# Side-chain replacements in a minibinder for the DsbD N-terminal domain

The starting design was a 92-residue minibinder modelled against a DsbD N-terminal domain-containing thiol:disulfide interchange protein from a Gammaproteobacteria bacterium. All structures were computed, and every effect on binding was judged from a model's assessment of the interface, not from an experiment.

Target sequence: MFSNNVLASNQIVLGNEILDPKDAFKMTVTKIEDSLFLNWKIEKTYYLYQNSIKVINKDQSIAFDLIGDPIVHKDEFLGETVIFRNNLALKVSDQTEQNLKNYEVIFQGCAEKRFCYTPIKVKLSAL

Starting binder sequence: EEEEEEFAYIIEIYMNDGEDEEPTDSDDFEIGEIYPYPGKGGKAYSLELSNGKGYNFYVIMRFDEEDEDLEEELEEAIEEVIEEIEEYLESQ

Here is the predicted structure of the unmutated complex.
Amino acid sequence: MFSNNVLASNQIVLGNEILDPKDAFKMTVTKIEDSLFLNWKIEKTYYLYQNSIKVINKDQSIAFDLIGDPIVHKDEFLGETVIFRNNLALKVSDQTEQNLKNYEVIFQGCAEKRFCYTPIKVKLSAL
Amino acid sequence: EEEEEEFAYIIEIYMNDGEDEEPTDSDDFEIGEIYPYPGKGGKAYSLELSNGKGYNFYVIMRFDEEDEDLEEELEEAIEEVIEEIEEYLESQ
């Protein structure tokens, strides 16, 4: 009597609009003497992962200092983690290069409760 | 009445906020790479589609953790995503 034809079933959910990551995480760069300062303006309902941030010069990770207010947060993507909301600054010391052509920054963030973006790579010379 | 249904996948689609002209069904959306999307409740993957003009769709495809035909179901889910986006664009 019973047919065991289990057909694949799916559910499609249309969510709210989210920003392009460049608009959600707006970066600027300023060089003052031998220090580079990177600043993110982070849109409301978006956040950045602290441990996602990397600065690269000539294909090598370089050290930096974070200046911001870290928050312990729990989400479905990474579980318990440390994030930044609103603003984040980053300082790279002892940079003697005159231009930014060899610098890249990688970071990753989320639209809260909606979507977590893949890591974003930004060339500092394009800012 | 039917038999117990095995859940195949759930698709979540988000889109960015268009500034000027909204995309139409004549736009060509390029399918990006598939990335793992970690989380609880099984295996998931993300996918982005872009028309190269600033309009993007951001997709999460969630599968049962006991799924043994994941590659086939992933291909089916991607086809469903494309159909849904095309229908959305036609309804604009």
């Amino acid at each position: 009597m019973f047919s065991n034809n289990v057909l694949a079933s799916n559910q499609i959910v249309l969510g709210n609009e989210i920003l392009d990551p460049k608009d959600a995480f707006k970066m600027t760069v300023t060089k003052i003497e031998d220090s580079l300062f990177l600043n993110w303006k982070i849109e409301k309902t978006y956040y950045l992962y602290q441990n996602s941030i990397k600065v690269i010069n000539k294909d090598q990770s370089i050290a930096f200092d974070l200046i911001g207010d870290p928050i312990v947060h729990k989400d479905e993507f990474l579980g318990e983690t440390v994030i930044f909301r609103n603003n984040l600054a980053l300082k790279v010391s002892d940079q003697t290069e005159q231009n930014l052509k060899n610098y890249e920054v990688i970071f990753q963030g989320c639209a809260e409760k909606r979507f977590c973006y893949t890591p974003i790579k930004v060339k500092l010379s394009a800012l | 009445e039917e038999e117990e249904e095995e859940f195949a996948y759930i698709i979540e689609i988000y889109m960015n906020d268009g500034e000027d002209e909204e995309p139409t069904d004549s736009d060509d959306f390029e399918i990006g790479e598939i990335y793992p999307y970690p989380g609880k409740g099984g295996k998931a993957y993300s996918l982005e589609l872009s028309n190269g003009k600033g309009y993007n769709f951001y997709v999460i495809m969630r599968f049962d953790e006991e799924d043994e035909d994941l590659e086939e179901e992933l291909e089916e889910a991607i086809e469903e995503v494309i159909e849904e986006i095309e229908e959305y664009l036609e309804s604009q």

The binder's first strand ran alongside the target's N-terminal segment, forming backbone hydrogen bonds with target Gln11, Val13, Gly15 and Ile18. Side chains from three binder strands met target Phe115, a binder loop reached target Phe77 and Cys116, and a binder helix lay against target Ile12. Each variant was compared with the parent, the best design up to that point. All replacements were in the binder.

1. The first variant was E1R + M15D. Binder Glu1 had no lasting contact, while Met15 paired through its backbone with target Ile18. Predicted affinity was far lower, and the binder could not be placed reliably. Aspartate favors strands poorly and would add negative charge near target Glu17, so it may have disrupted the pairing, although its effect was not isolated.

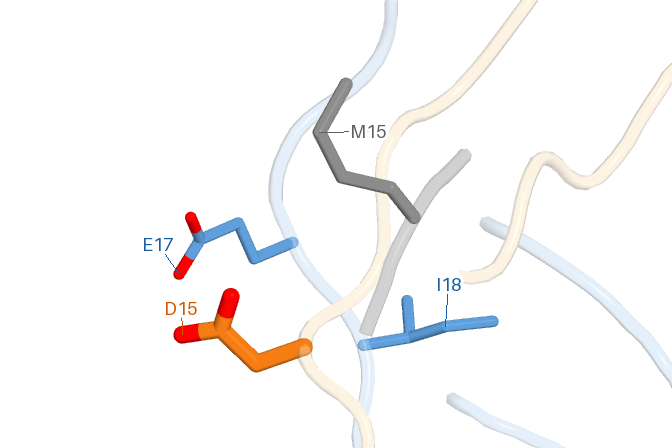
M15D near target Glu17 and Ile18, with the variant laid onto the parent's pose (old side chain gray, new orange, target residues blue). Here and below, any dashes link polar atoms that lie close in one sampled model; the text follows the consensus of the predictions, so the two can differ.

2. In Y37N + S46A + L47F, binder Tyr37 had touched target Phe77 and Cys116, hydrogen bonding to the latter's backbone. Ser46 had met target Phe115, and Leu47 had no regular partner. The combination was predicted to impair binding severely. Asn37 kept the hydrogen bond but lost target Phe77, while Ala46 still met target Phe115 and Phe47 only grazed it. Hydrogen bonds to target Asn10 and Asp20 also disappeared. Losing the aromatic ring at 37 was one plausible cost.

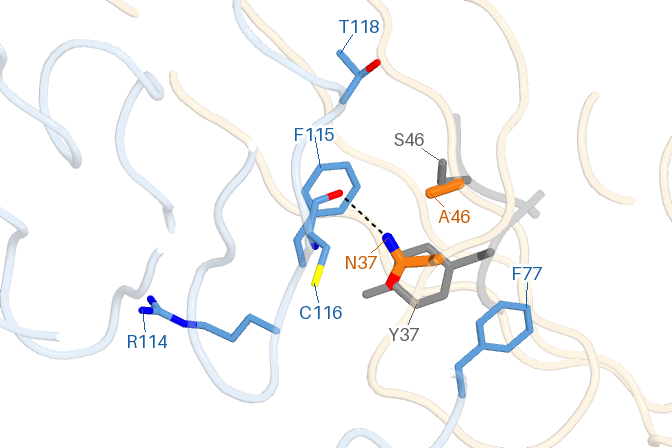
Y37N + S46A with target Phe77, Arg114, Phe115, Cys116 and Thr118.

3. E4K + Y58M replaced binder Glu4, which made no persistent contact, and Tyr58, which rested against target Ile18, Phe115 and Tyr117. Predicted affinity fell sharply. Lys4 remained free, and Met58 exchanged target Ile18 for Thr118. The binder shifted, losing backbone bonds to target Gln11 and Val13. The broad tyrosine ring had probably helped hold the two target segments in position against the binder.

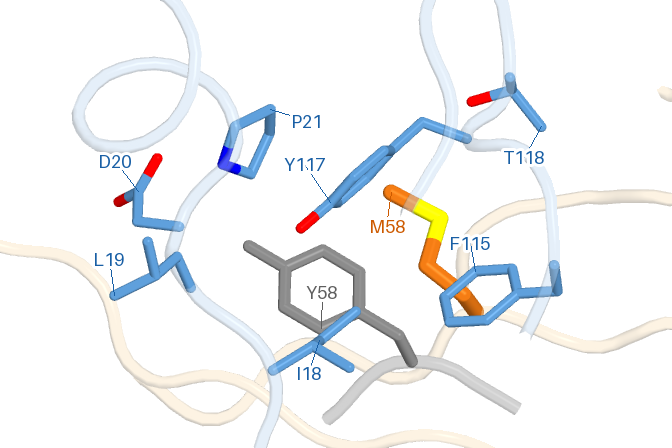
Y58M with target Ile18, Leu19, Asp20, Pro21, Phe115, Tyr117 and Thr118.

4. Next came E2L + M15K + E48R. Binder Glu2 had no regular partner, Met15 was backbone-bonded to target Ile18, and Glu48 brushed target Phe115 and Thr118. The variant was predicted to bind far more weakly, and no dependable arrangement emerged. Both charges had now accompanied a large loss at position 15, suggesting a need for a nonpolar side chain more than simple repulsion by target Glu17. The other replacements could also have contributed.

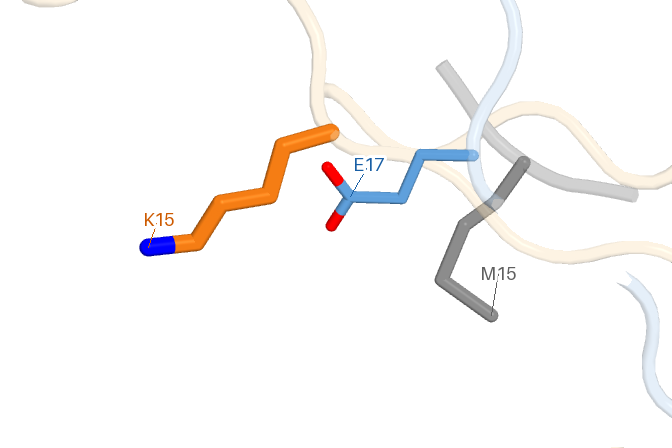
M15K near target Glu17, with the variant laid onto the parent's pose.

5. E12I + N16A + D17K altered the first strand. Binder Glu12 had lightly touched target Val13 and Arg114, and Asn16 had skimmed target residues 17 to 20. Asp17 was backbone-bonded to target Ile18 but lay against the like-charged target Glu17. These replacements were predicted to improve binding, and the variant became the parent. Binder Ile12 made only light contacts, Ala16 settled against target Leu19, and Tyr58 gained a hydrogen bond to target Asp20. Lys17 lost the backbone bond and merely grazed target Glu17 and Asp20. Relief of repulsion, nonpolar contact and isoleucine's preference for strands may all have helped.

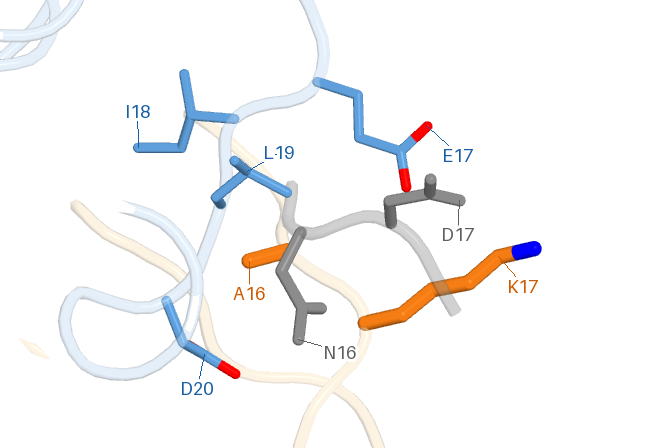
N16A + D17K with target Glu17, Ile18, Leu19 and Asp20.

6. In I13E + N56F + E80I, binder Ile13 had contacted target Ile12 and Leu14 while pairing with target Val13 and Gly15. Asn56 had hydrogen bonded to target Asp20, and Glu80 had brushed target Ile12. Predicted affinity was much lower, with no trustworthy model of the complex. A carboxylate among aliphatic side chains was a likely liability, as was a phenyl ring unable to hydrogen bond to aspartate.

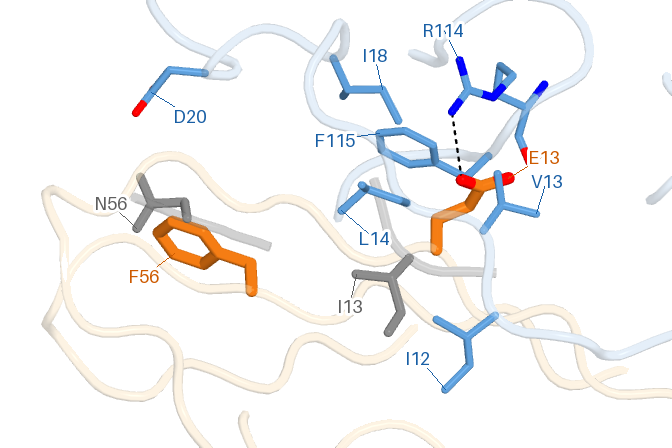
I13E + N56F with target Ile12, Val13, Leu14, Ile18, Asp20, Arg114 and Phe115.

7. E19V + E84T removed two acidic residues: binder Glu19, in slight contact with target Lys22, and Glu84, which lay against target Ile12. Predicted affinity was essentially unchanged, so the parent was retained. Val19 had no lasting partner, while Thr84 preserved the contact with target Ile12. That contact apparently did not require a charge.

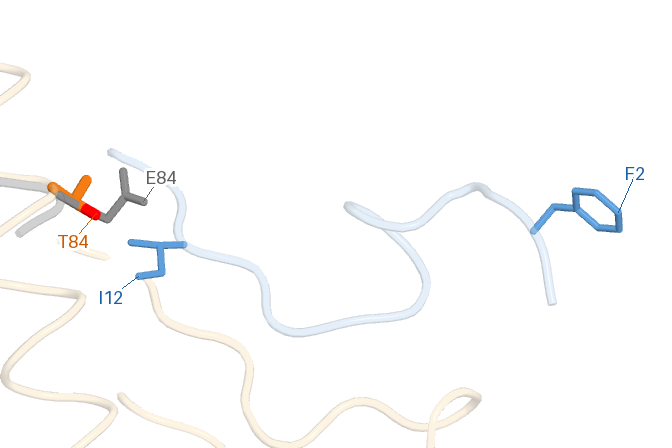
E84T with target Phe2 and Ile12.

8. Y9N + A16F + Y88R changed binder Tyr9, which contacted target Asn10 and paired with target Gln11; Ala16, beside target Leu19; and Tyr88, against target Leu14. Together they were predicted to impair binding greatly. Asn9 and Arg88 kept those partners, and Phe16 spread across target residues 18 to 21. However, binder Tyr14 lost its packing with target Arg114, Ser46 lost target Phe115, and Asn56 lost its bond to target Asp20. The bulky Phe16 may have pried these surfaces apart, though asparagine's weak strand preference could also have mattered.

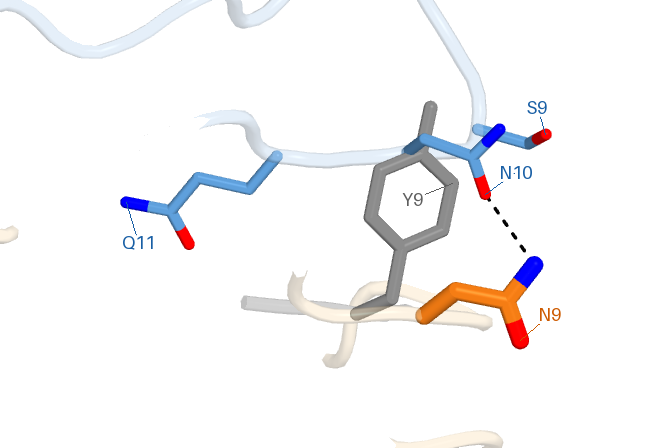
Y9N with target Ser9, Asn10 and Gln11.

9. In F7N + I11R + I60L, binder Phe7 had grazed target Asn10, Ile11 had touched target Ile12 and paired with target Gln11 and Val13, and Ile60 had met target Phe115. Predicted affinity dropped steeply, and the binder adopted a different pose. Arg11 now bonded to the backbone of target Arg114, Leu60 met target Phe77, and Asn7 brushed target Asn5 and Val6. A long, charged residue at 11 was probably ill suited to the original strand pairing.

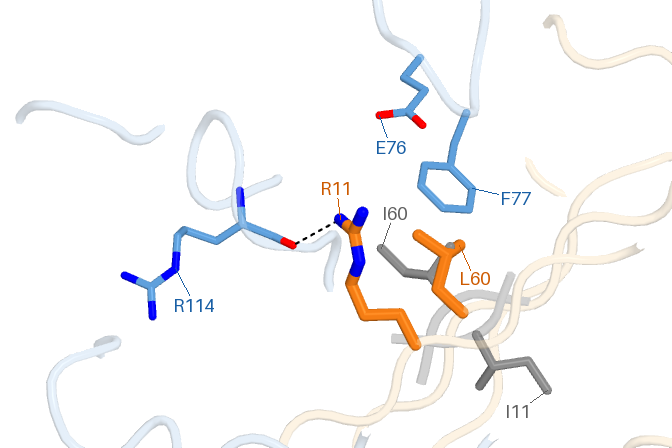
I11R + I60L with target Glu76, Phe77 and Arg114, with the parent laid onto the new pose.

10. I10T + A16G + E19R replaced binder Ile10 and Glu19, in marginal contact with target Gln11 and Lys22 respectively, and Ala16, which met target Leu19. This variant was predicted to impair binding. Thr10 sat more firmly against target Gln11 and Arg19 had no regular partner, while Gly16 lost target Leu19 and only skimmed target Glu17 and Ile18. Removing the methyl group may have both sacrificed nonpolar contact and loosened the strand.

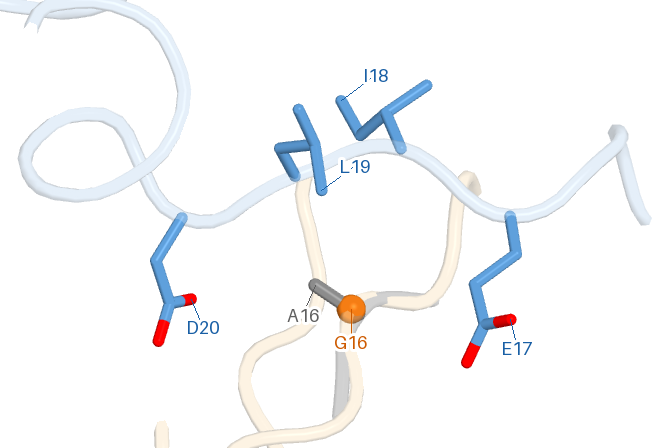
A16G with target Glu17, Ile18, Leu19 and Asp20.

11. In A8E + E19Q + Y37F, binder Ala8 had lightly touched target Ser9 and Asn10, and Glu19 had grazed target Lys22. Tyr37 had contacted target Phe77 and hydrogen bonded to the backbone of target Cys116. Predicted affinity was lower. Glu8 gained a backbone-mediated bond to target Asn10, and Gln19 behaved like its predecessor. Phe37 kept both partners and added target Leu78, but lost the hydrogen bond; binder Pro38 and Ile60 also lost contacts. The tyrosine hydroxyl may have helped position this loop.

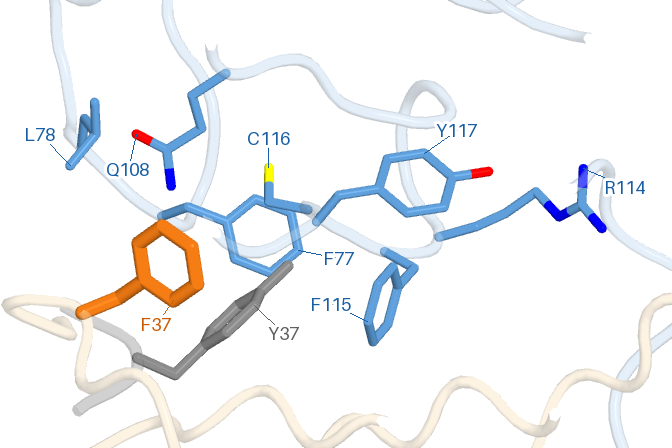
Y37F with target Phe77, Leu78, Gln108, Arg114, Phe115, Cys116 and Tyr117.

12. I11N + E84V changed two binder residues that touched target Ile12, with Ile11 also pairing with target Gln11 and Val13. A large loss of affinity was predicted, and the binder's placement became uncertain. Since the similarly shaped threonine had been tolerated at 84, Asn11 was the likelier cause. Like arginine, it put a polar group where a branched, nonpolar residue had supported the strand.

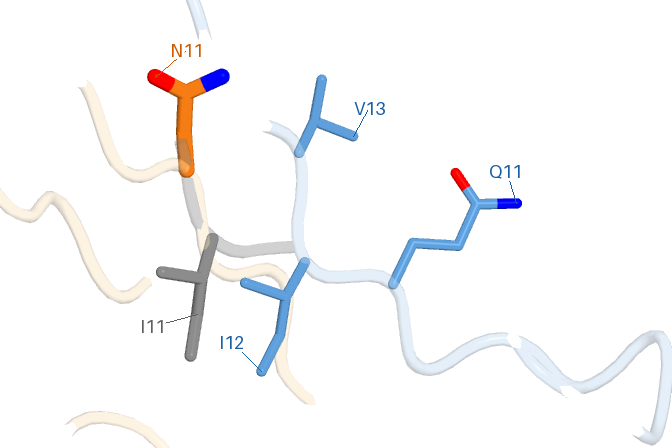
I11N near target Gln11, Ile12 and Val13, with the variant laid onto the parent's pose.

13. F7D + Y9L removed two aromatic rings. Binder Phe7 had brushed target Asn10, while Tyr9 had contacted and hydrogen bonded to that residue and paired with target Gln11. The variant was predicted to bind about as well as the parent and was not adopted. Asp7 made no lasting contact. Leu9 kept the packing and strand pairing, and although its bond to target Asn10 was lost, binder Glu80 supplied another. Neither ring appeared essential.

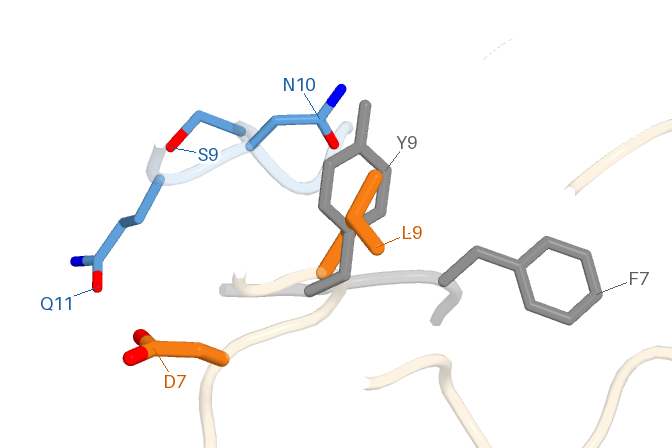
F7D + Y9L with target Ser9, Asn10 and Gln11.

14. In Y14A + E19K, binder Tyr14 had lain among target Gly15, Ile18, Arg114 and Phe115, hydrogen bonding to the backbone of target Arg114. Glu19 had only grazed target Lys22. The pair was predicted to impair binding drastically, leaving no reliable pose. Alanine could neither fill the space between the two target segments nor supply the side-chain hydrogen bond. This probably dominated, although a positive charge at 19 may have added to the loss.

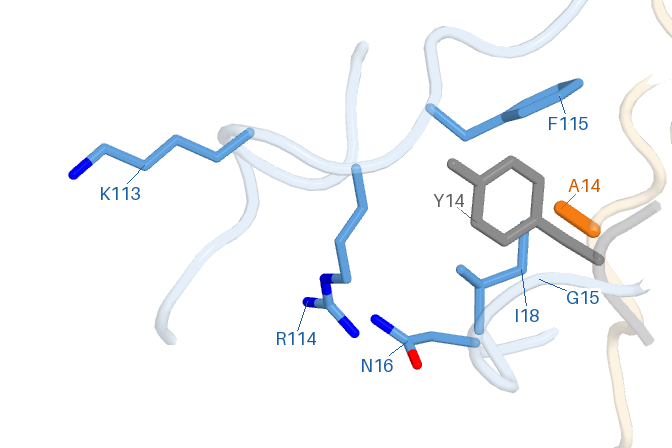
Y14A near target Gly15, Asn16, Ile18, Lys113, Arg114 and Phe115, with the variant laid onto the parent's pose.

15. Y35R + E80M replaced binder Tyr35, which rested on target Thr118, and Glu80, which lightly touched target Ile12. Predicted affinity hardly moved, and the parent stayed. Both new residues reproduced the old contacts, suggesting that these sites could accept quite different chemistry.

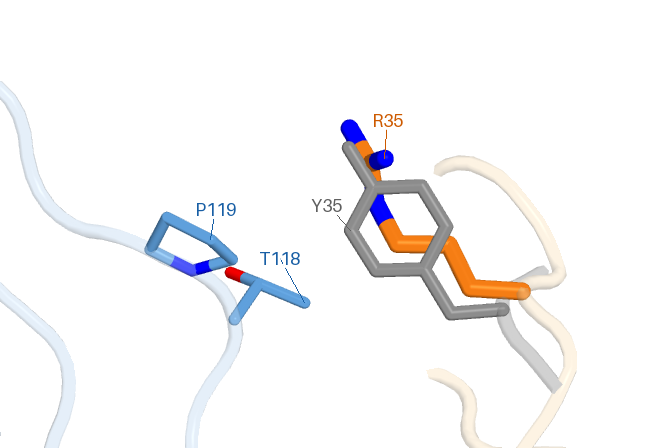
Y35R with target Thr118 and Pro119.

16. E2L + G18N changed binder Glu2, which had no regular partner, and Gly18, a loop residue skimming target Asp20. Predicted affinity was higher, and this variant became the parent. Leu2 brushed target Phe2, and Asn18 hydrogen bonded to target Lys22. Binder Asp20 also came against that lysine, and Tyr37 gained contact with target Phe115. The new polar attachment plausibly steadied the loop, though the two replacements were not tested separately.

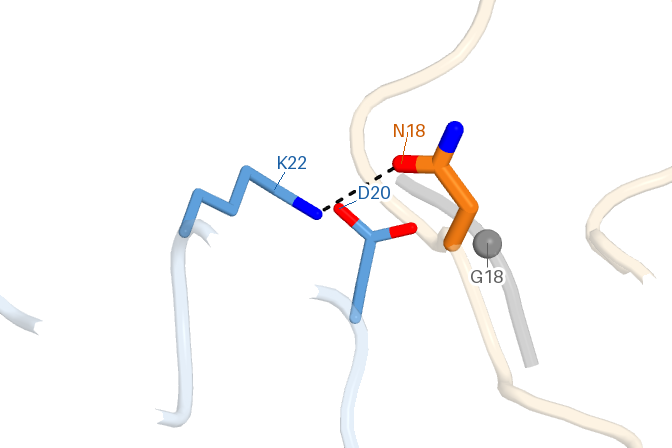
G18N with target Asp20 and Lys22.

The best design overall was this last variant, carrying E2L + E12I + N16A + D17K + G18N. Its interface was modelled with confidence, and its predicted affinity exceeded that of the starting design.

Final binder sequence: ELEEEEFAYIIIIYMAKNEDEEPTDSDDFEIGEIYPYPGKGGKAYSLELSNGKGYNFYVIMRFDEEDEDLEEELEEAIEEVIEEIEEYLESQ

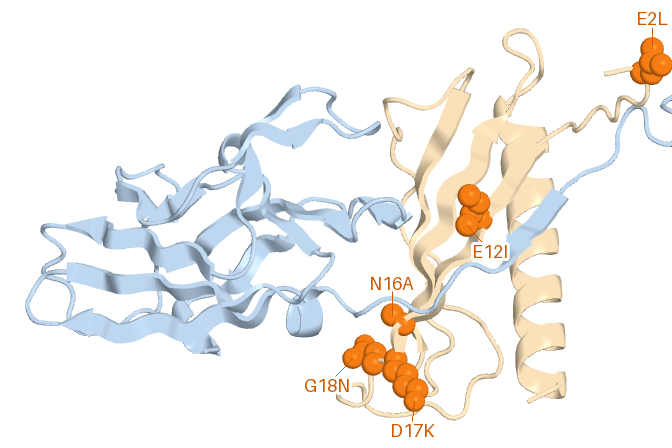
The final complex, with the target pale blue, the binder pale orange and side chains differing from the start shown as orange spheres.

Because replacements were made in groups, the preferences at individual positions remained inferences. The predictions favored a binder strand paired with target Gln11 through Ile18, with nonpolar side chains at binder positions 11, 13 and 15. They also favored tyrosines at binder positions 14, 37 and 58, whose rings surrounded target Phe115 and which hydrogen bonded to target Arg114, Cys116 and Asp20, respectively. Near the strand's end, the preferred binder had a small alanine at 16 against target Leu19, no acid at 17 beside target Glu17, and asparagines at 18 and 56 to bond with target Lys22 and Asp20. Binder positions 7, 9, 19, 35, 80 and 84 tolerated at least some change. The models argued against charged or polar residues at 11, 13 and 15, glycine or a bulky ring at 16, and removal of the ring or hydroxyl from the three central tyrosines.